# A minibinder for a cyanobacterial iron-containing redox enzyme family protein

The target is an iron-containing redox enzyme family protein from Cyanophyceae.

Target sequence: MTKTAVTWVKEAQQRRPAEEIVEFCQKHPMIKHPYFVRLQQEPPNLTAFWSYFANLNEVTAKVPNWLANIVMRVEDLRIKSLIAGVLYDELGSGDINKIHSTLMGKLIEGLDPWRPQPENFEPESPGKTLAQEMANFFAGETIDVAWAVGSLISGEVYAEQMISCLGKEVRRQNEVDLSVFEWLLVHEQVEGDHADASDAMSKIVPTSGPELESVMGGAKWKRDTLWAWLDGIYRAAYNELPETFGS

Starting binder: GKMTEEELERYLYSAYVQFVYDLQRKSKKNGDPDDPESQAKLAKIVKKYLDERDKIIEAYEKSQ

The two are predicted to dock like this:
């Protein structure tokens, strides 16, 4: 994503309602989830890393085409421009060997020895569920574009939080060469730009009416869906429910 | 001369129309849209649009 696209977007002189999305995400970060709390408190856990990345891998290859579908349908040129920049980054910025789904494949292969076998629970099922739910909203000929934009706004802020936390935690282990985590290292470099794009979009979306309601709904849906996804990731990693953490 | 905001929007809209057309044409191609080679072709479409957008914005800024 180029800084030209971000600076082209004129900021509103007065605060807009959708800016509450970014503020809420910052006040109530996704890293308060028991998965991240436990990850930070305990010694490095390769099985916990596997659980996160394997369940993200279920969506990684599909994200570029979902973003392309949204870009085709969003009418606001500024929002289209911001999402196109994120899409280009996900596609490896023109380098086929850096396409993010390819990097994720290498990561999962490197973590395969730590794949968990929880009781009565398929460890990849949280990711498969997330993939189906995202496809329901973002694939196909007819989508609620405002909803999709709202989900992207909150999603990129949360992604930055989670990526930053994971980056710190994977550097605490020495069992796996850090190069295995190239997917993560690349995302650390671009997620700030993606969060900036979300902040810019929050200043462009309408200030009232059904479109704003859809934006707010999509943002809430994304938070609730990511939280449930992390519940499953926690269960896969620890063979426990996250509600039991700290009891 | 000085490019107006209306002219800027018109030129950006033209780039957007071409971008949507290219994306629609690609979406109709056979094969697995999620494989790396298909995604590399998608990246070329996106880069073409981003480059055109940047040229238009730079021309606008330079004219101010």
């Amino acid at each position: 994503m180029t800084k030209t696209a971000v600076t082209w977007v004129k900021e509103a002189q007065q605060r807009r309602p959708a800016e509450e999305i970014v503020e809420f995400c910052q006040k109530h970060p996704m890293i308060k989830h028991p998965y991240f709390v436990r990850l930070q408190q305990e010694p490095p856990n390769l099985t916990a890393f596997w659980s996160y990345f394997a369940n993200l891998n279920e969506v990684t290859a599909k994200v570029p085409n979902w973003l392309a579908n949204i870009v085709m349908r969003v009418e606001d040129l500024r929002i289209k421009s911001l999402i196109a920049g994120v899409l280009y980054d996900e596609l490896g910025s023109g380098d086929i060997n850096k396409i993010h789904s390819t990097l994720m494949g290498k990561l999962i292969e490197g973590l395969d020895p730590w794949r968990p076998q929880p009781e009565n629970f398929e460890p990849e099922s949280p990711g498969k569920t997330l993939a189906q739910e995202m496809a329901n909203f973002f694939a196909g000929e007819t989508i609620d574009v405002a909803w999709a934009v709202g989900s992207l706004i909150s999603g990129e802020v949360y992604a930055e939080q989670m990526i930053s936390c994971l980056g710190k935690e994977v550097r605490r282990q020495n069992e796996v060469d850090l190069s295995v985590f190239e997917w993560l290292l690349v995302h650390e470099q671009v997620e700030g730009d993606h969060a900036d794009a979300s902040d810019a979009m929050s200043k462009i979306v309408p200030t009232s009416g059904p479109e704003l309601e859809s934006v707010m709904g999509g943002a809430k849906w994304k938070r609730d869906t990511l939280w449930a996804w992390l519940d499953g990731i926690y269960r896969a990693a620890y063979n426990e429910l996250p509600e039991t953490f700290g009891s | 001369g000085k490019m107006t905001e209306e002219e800027l929007e018109r030129y950006l809209y033209s780039a957007y129309v071409q971008f949507v057309y290219d994306l629609q044409r690609k979406s109709k191609k056979n094969g697995d849209p999620d494989d790396p080679e298909s995604q590399a072709k998608l990246a070329k479409i996106v880069k073409k649009y981003l480059d055109e957008r940047d040229k238009i914005i730079e021309a606008y800024e330079k004219s101010q």

All structures and changes in binding described here are computed predictions, not measurements.

## The faces of the two binder helices

The first mutant is Y13->A/Q39->E. In the starting design, our initial template, Y13 on helix 1 rests against target L77. Q39 on helix 2 hydrogen-bonds to the backbone of target A61 and lies among P64, L91 and I99. In our computational screen, the pair is predicted to weaken binding greatly. No reliable pose emerges. Losing an aromatic ring or placing a charge in nonpolar surroundings could each be responsible.

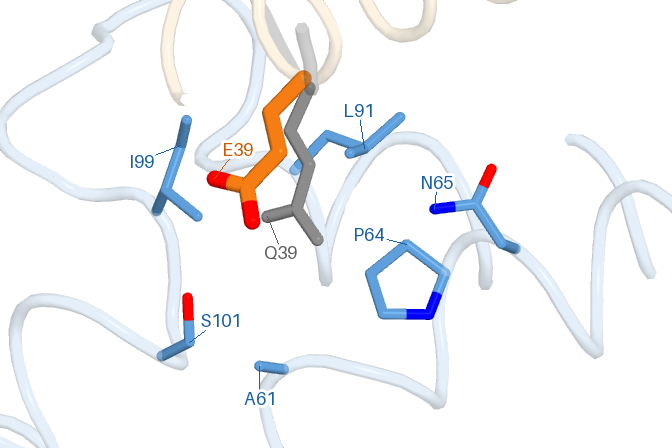
Q39->E laid onto the template's pose near target A61, P64, L91 and I99, with the old side chain gray, the new one orange and target residues blue. Dashes in these pictures mark polar contacts in a single prediction; the description keeps to bonds found in a majority of the models.

Y16->W/L42->W/R53->H alters both helices. Y16 touches target L77 and K80, L42 sits against P64, A68 and L91, and R53 hydrogen-bonds to T2 and S81. This set is predicted to underperform the template by a wide margin. Its placement is uncertain, and the bulky tryptophans may crowd the interface.

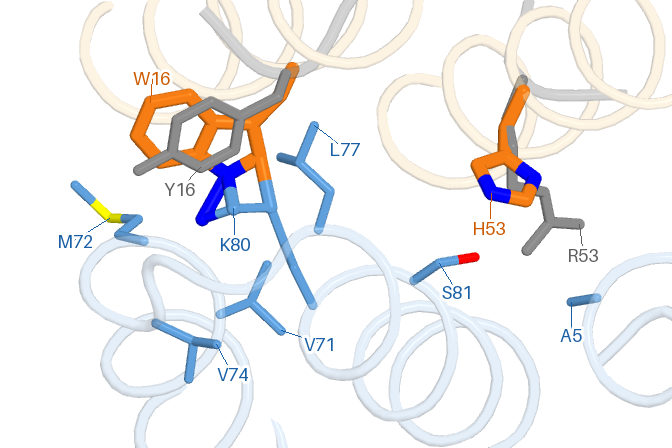
Y16->W and R53->H near target L77, K80 and S81.

F19->G/L42->F replaces the ring that meets target V71 and A84, along with the leucine beside P64, A68 and L91. Modelled engagement of the target wanes sharply, leaving no dependable pose. Glycine removes a packing surface and tends to destabilize helices, while phenylalanine may be too large for the leucine's space.

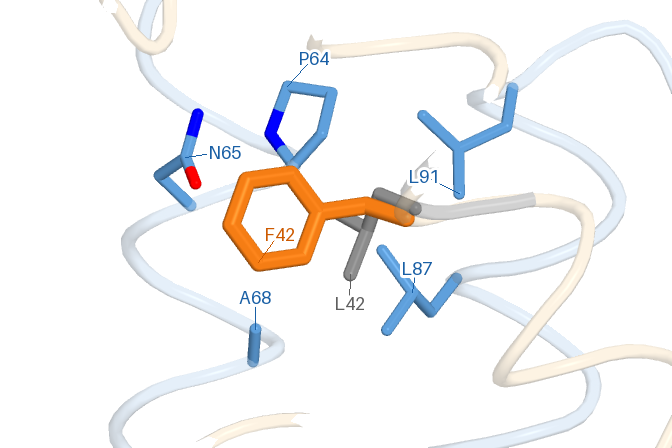
L42->F laid onto the template's pose near target P64, A68 and L91.

Y16->Q/Q39->W changes the tyrosine on target L77 and K80 and the glutamine bonded to A61. Benchmarked against the template, it ranks about equally for predicted binding and is not adopted. Q16 retains both neighbors and hydrogen-bonds to the L77 backbone. W39 gives up its predecessor's hydrogen bond but covers A61, P64, L91 and I99. Binder V20 gains contact with target M72, while the binder's loop loses its bonds to N65 and its packing on K62. Gains and losses may cancel.

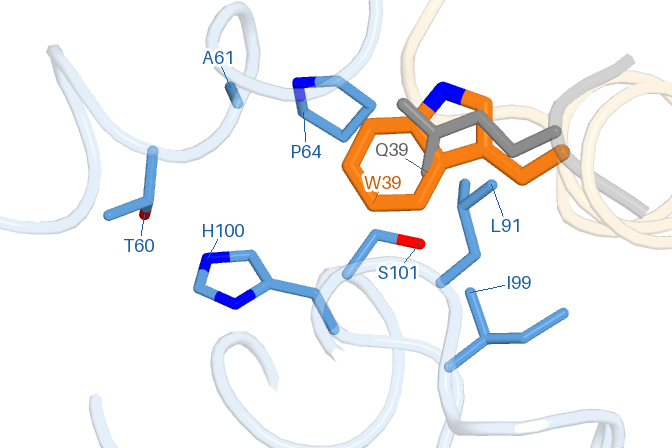
Q39->W near target A61, P64, L91 and I99.

Q24->M/Q39->M/Y49->I changes a residue grazing target M72, the same glutamine at A61, and a tyrosine against A84. Set against the template, it is expected to be a much weaker binder. Without a trustworthy pose the cause is unclear, though the tolerated W39 argues against blaming the loss of glutamine's hydrogen bond alone.

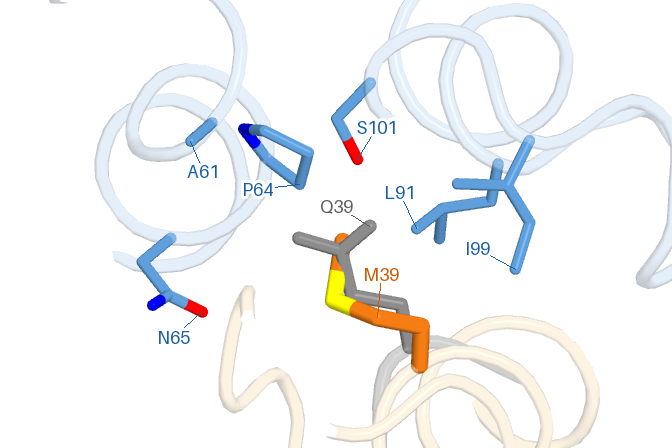
Q39->M near target A61, P64, L91 and I99.

## The surface around target A84 and K80

F19->V/V46->W exchanges side chains that share target A84, with F19 also reaching V71 and V46 reaching L87 and Y88. The screen predicts far weaker binding. The model cannot place this binder with confidence. Plausibly, valine leaves a gap and tryptophan overfills a snug site.

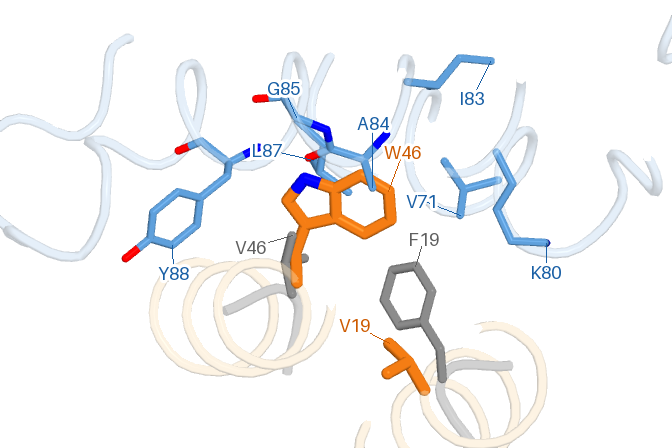
V46->W and F19->V laid onto the template's pose near target V71, A84, L87 and Y88.

V20->D/R53->A replaces a valine that only brushes target M72 and K80, and the arginine bonded to T2 and S81. The pair is predicted to outperform the template and becomes the new one. D20 lies against M72 and forms a salt bridge with K80. A53 has no lasting contact, and binder Y13 draws away from target L77. The new charge pair is a likely source of the gain, although the two changes are not tested separately.

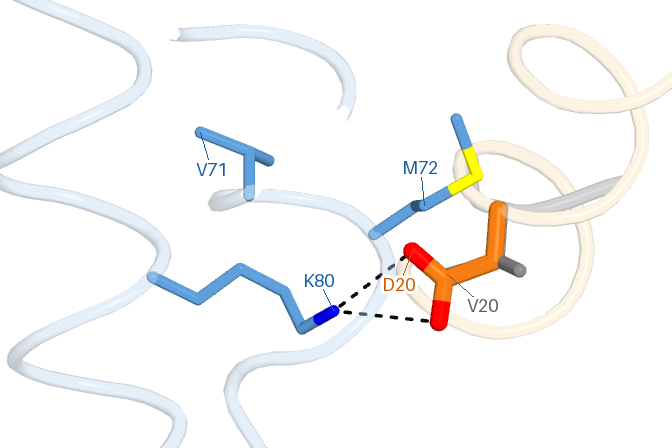
V20->D near target V71, M72 and K80.

Y16->H/K47->I comes next. In this template, Y16 touches target L77 and K80 and hydrogen-bonds to S81, while K47 lies along Y88. Computed engagement wanes. H16 and I47 preserve the packing, and binder Q39 gains a hydrogen bond to target S101, but the bond to S81 disappears. That loss may matter here, though Q16 was tolerated in the earlier template.

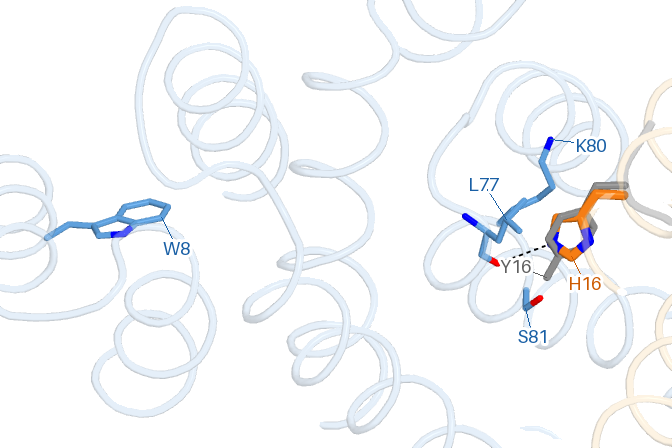
Y16->H near target L77, K80 and S81.

## The binder's loop and the interface margins

R25->E/N30->S/D35->S changes residues in and near the loop that make no persistent target contact. It ranks about level with the template for predicted binding, and the template stays. The replacements also remain clear of the target, which probably explains the tolerance. New contacts of binder Q39 with target S101 and binder D54 with target T4 bring no evident benefit.

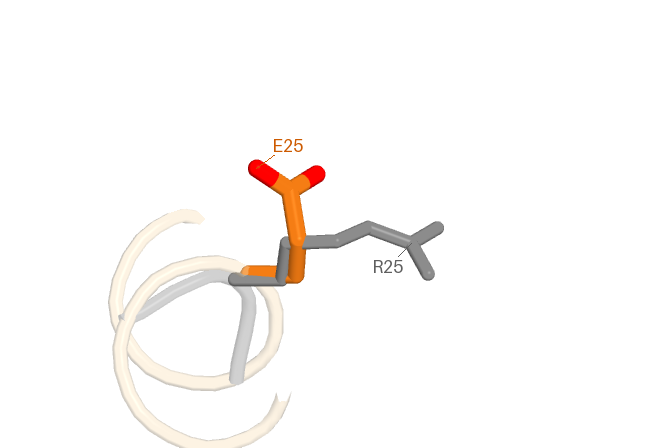
R25->E, with no target residue close enough to be drawn.

L8->A/Y13->E/A43->R alters a leucine against target W8, a tyrosine now only skimming L77, and an alanine against L91. It is expected to be a far weaker binder than the template. No convincing pose is found. A long, charged arginine may fit poorly beside L91, but the other changes also remove hydrophobic bulk from helix 1.

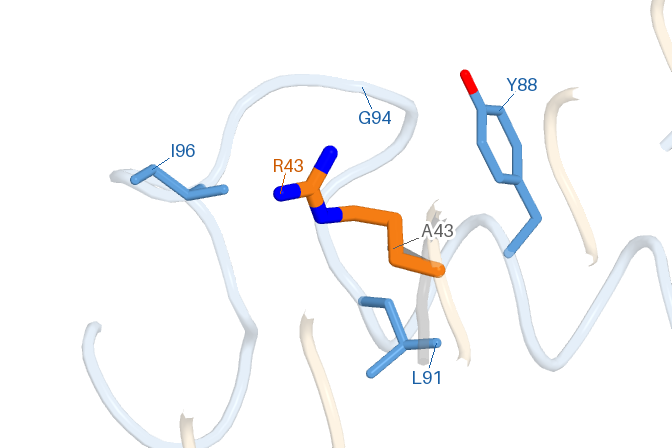
A43->R near target Y88, L91 and I96.

F19->M/D34->M replaces the ring on target V71 and A84, and the loop aspartate that touches A61 and K62 and hydrogen-bonds to N65. Our screen predicts essentially unchanged binding, so neither change is kept. M19 meets K80 instead, while M34 touches N65 and forms a backbone hydrogen bond with A61. Binder K28 and K29 gain backbone bonds to target N65 and G140, though K29 also nears the like-charged R73. Binder Y16 leaves target L77, and P33 and Q39 lose their hydrogen bonds. Methionine may supply enough bulk at position 19, where glycine and valine may not.

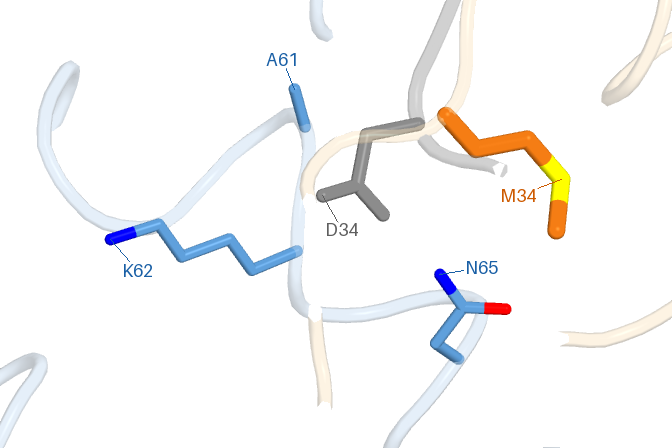
D34->M near target A61, K62 and N65.

D20->E/D34->N/K47->R makes conservative changes to the partners of target K80, the A61/K62/N65 patch and Y88, respectively. The set is predicted to underperform the template. N34 and R47 keep their predecessors' contacts, and binder A43 gains target Y88. E20, however, loses the salt bridge and scarcely reaches M72. This suggests that side-chain length matters at position 20 as well as charge.

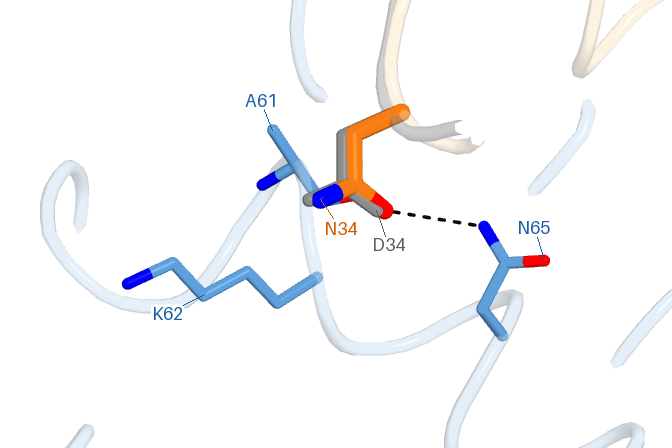
D34->N near target A61, K62 and N65.

Q24->F/D34->E/E58->K changes the same loop aspartate, still beside target A61, K62 and N65, and residues in faint contact with M72 and T4. Modelled engagement intensifies, and this mutant becomes the template. F24 settles against M72. E34 stays on A61 and K62, trading the N65 hydrogen bond for a salt bridge with K62. K58 makes no sustained contact, but binder K28 now pairs with target E141. Aromatic packing on methionine and the added charge pairs could all contribute.

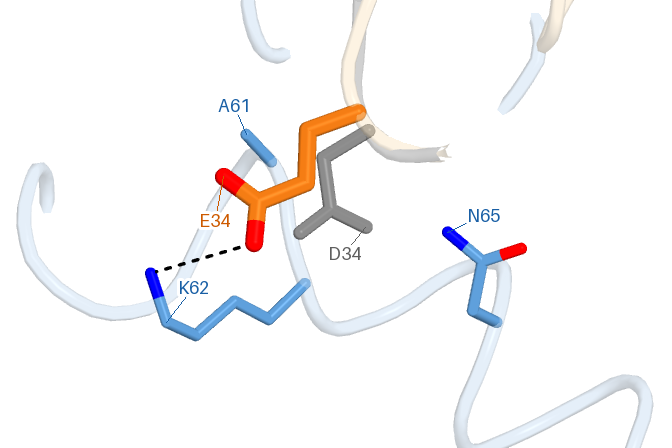
D34->E near target A61, K62 and N65.

E9->A/E34->D removes a glutamate at the fringe of target L77 and shortens the one paired with K62. It ranks far below the template for predicted binding. A9 remains marginal, while D34 keeps the salt bridge and bonds to N65 but loses the packing on A61 and K62. The pose shifts, separating binder Y16 from target L77 and S81, and F19 from A84. The shorter acid may pull the binder out of position, but earlier templates accommodate D34, so context or E9->A may matter too.

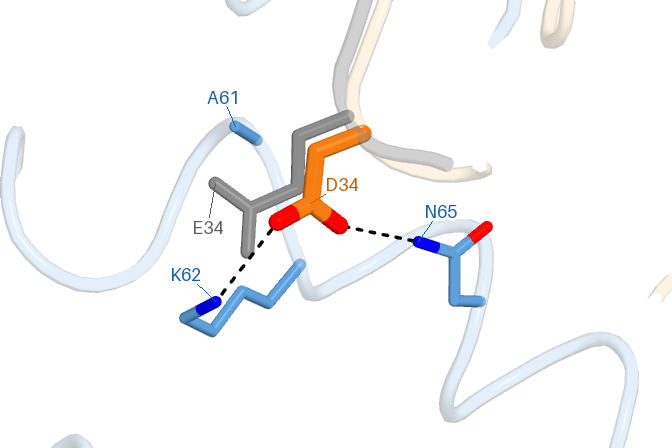
E34->D near target A61, K62 and N65.

## The patches at target M72 and Y88

D20->A/L50->F replaces the aspartate on target M72 and K80, and a leucine against A84, G85 and Y88. Set against the template, it is expected to bind far more weakly. F50 keeps the same neighbors, but A20 cannot form the salt bridge and hardly meets M72. Binder Y16 loses its bond to target S81 and P36 leaves I96, while Q39 gains a bond to S101. The missing charge pair probably contributes, and the larger ring may also disturb the fit.

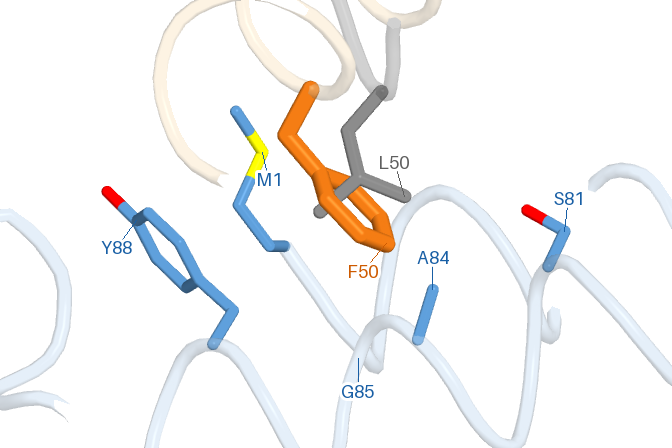
L50->F near target A84, G85 and Y88.

D20->F/F24->N/P33->A alters the K80 partner and the ring beside it, both touching target M72, plus a proline whose backbone bonds to N65. The screen predicts weaker binding. F20 covers M72 without pairing with K80, N24 only grazes M72, and A33 keeps the backbone bond. Binder Y16 switches its hydrogen bond from target S81 to the M72 backbone, D32 gains N65, and K28 loses E141. The new contacts apparently fail to offset the lost salt bridges and F24 packing.

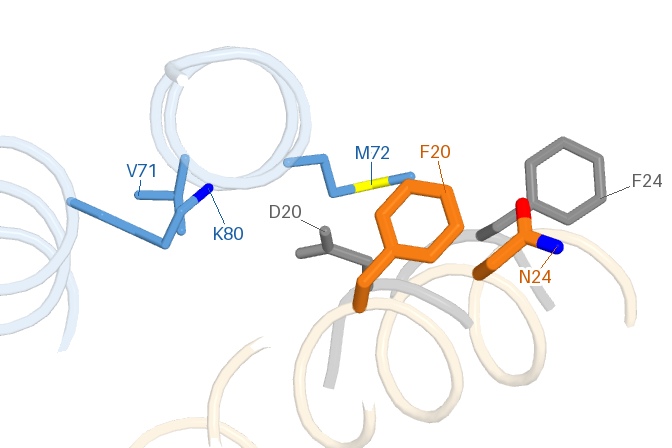
D20->F and F24->N near target V71, M72 and K80.

## What the target asks of a binder

The best design carries V20->D/Q24->F/D34->E/R53->A/E58->K. It has a confidently modelled interface and is predicted to bind far better than the starting design.

Final binder: GKMTEEELERYLYSAYVQFDYDLFRKSKKNGDPEDPESQAKLAKIVKKYLDEADKIIKAYEKSQ

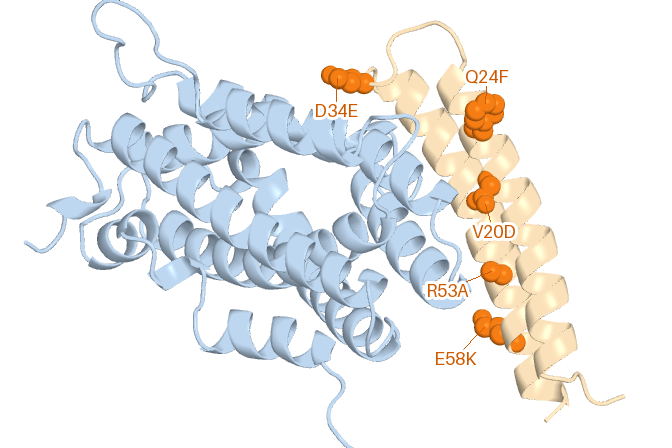
The final complex, with the target pale blue, the binder pale orange and side chains differing from the start as orange spheres.

The predictions favor a closely fitted hydrophobic core. On binder helix 2, L42, A43, V46 and L50 cover target P64, A68, A84, L87, Y88 and L91, with Q39 bonded to the A61 backbone. On helix 1, F19, L23 and F24 cover target V71, M72 and A84, while Y16 lies on L77 and K80 and bonds to S81.

Around that core, they favor complementary charges of suitable reach: aspartate at binder position 20 for target K80, glutamate at 34 for K62, and lysine at 28 for E141. Binder positions 25, 30 and 35 appear tolerant, and R53 appears dispensable.

The predictions disfavor enlarging binder positions 42, 43, 46 or 50, placing a small residue at 19, and replacing Y13 or D20. Every mutant combines several changes, so these preferences remain inferences about individual positions.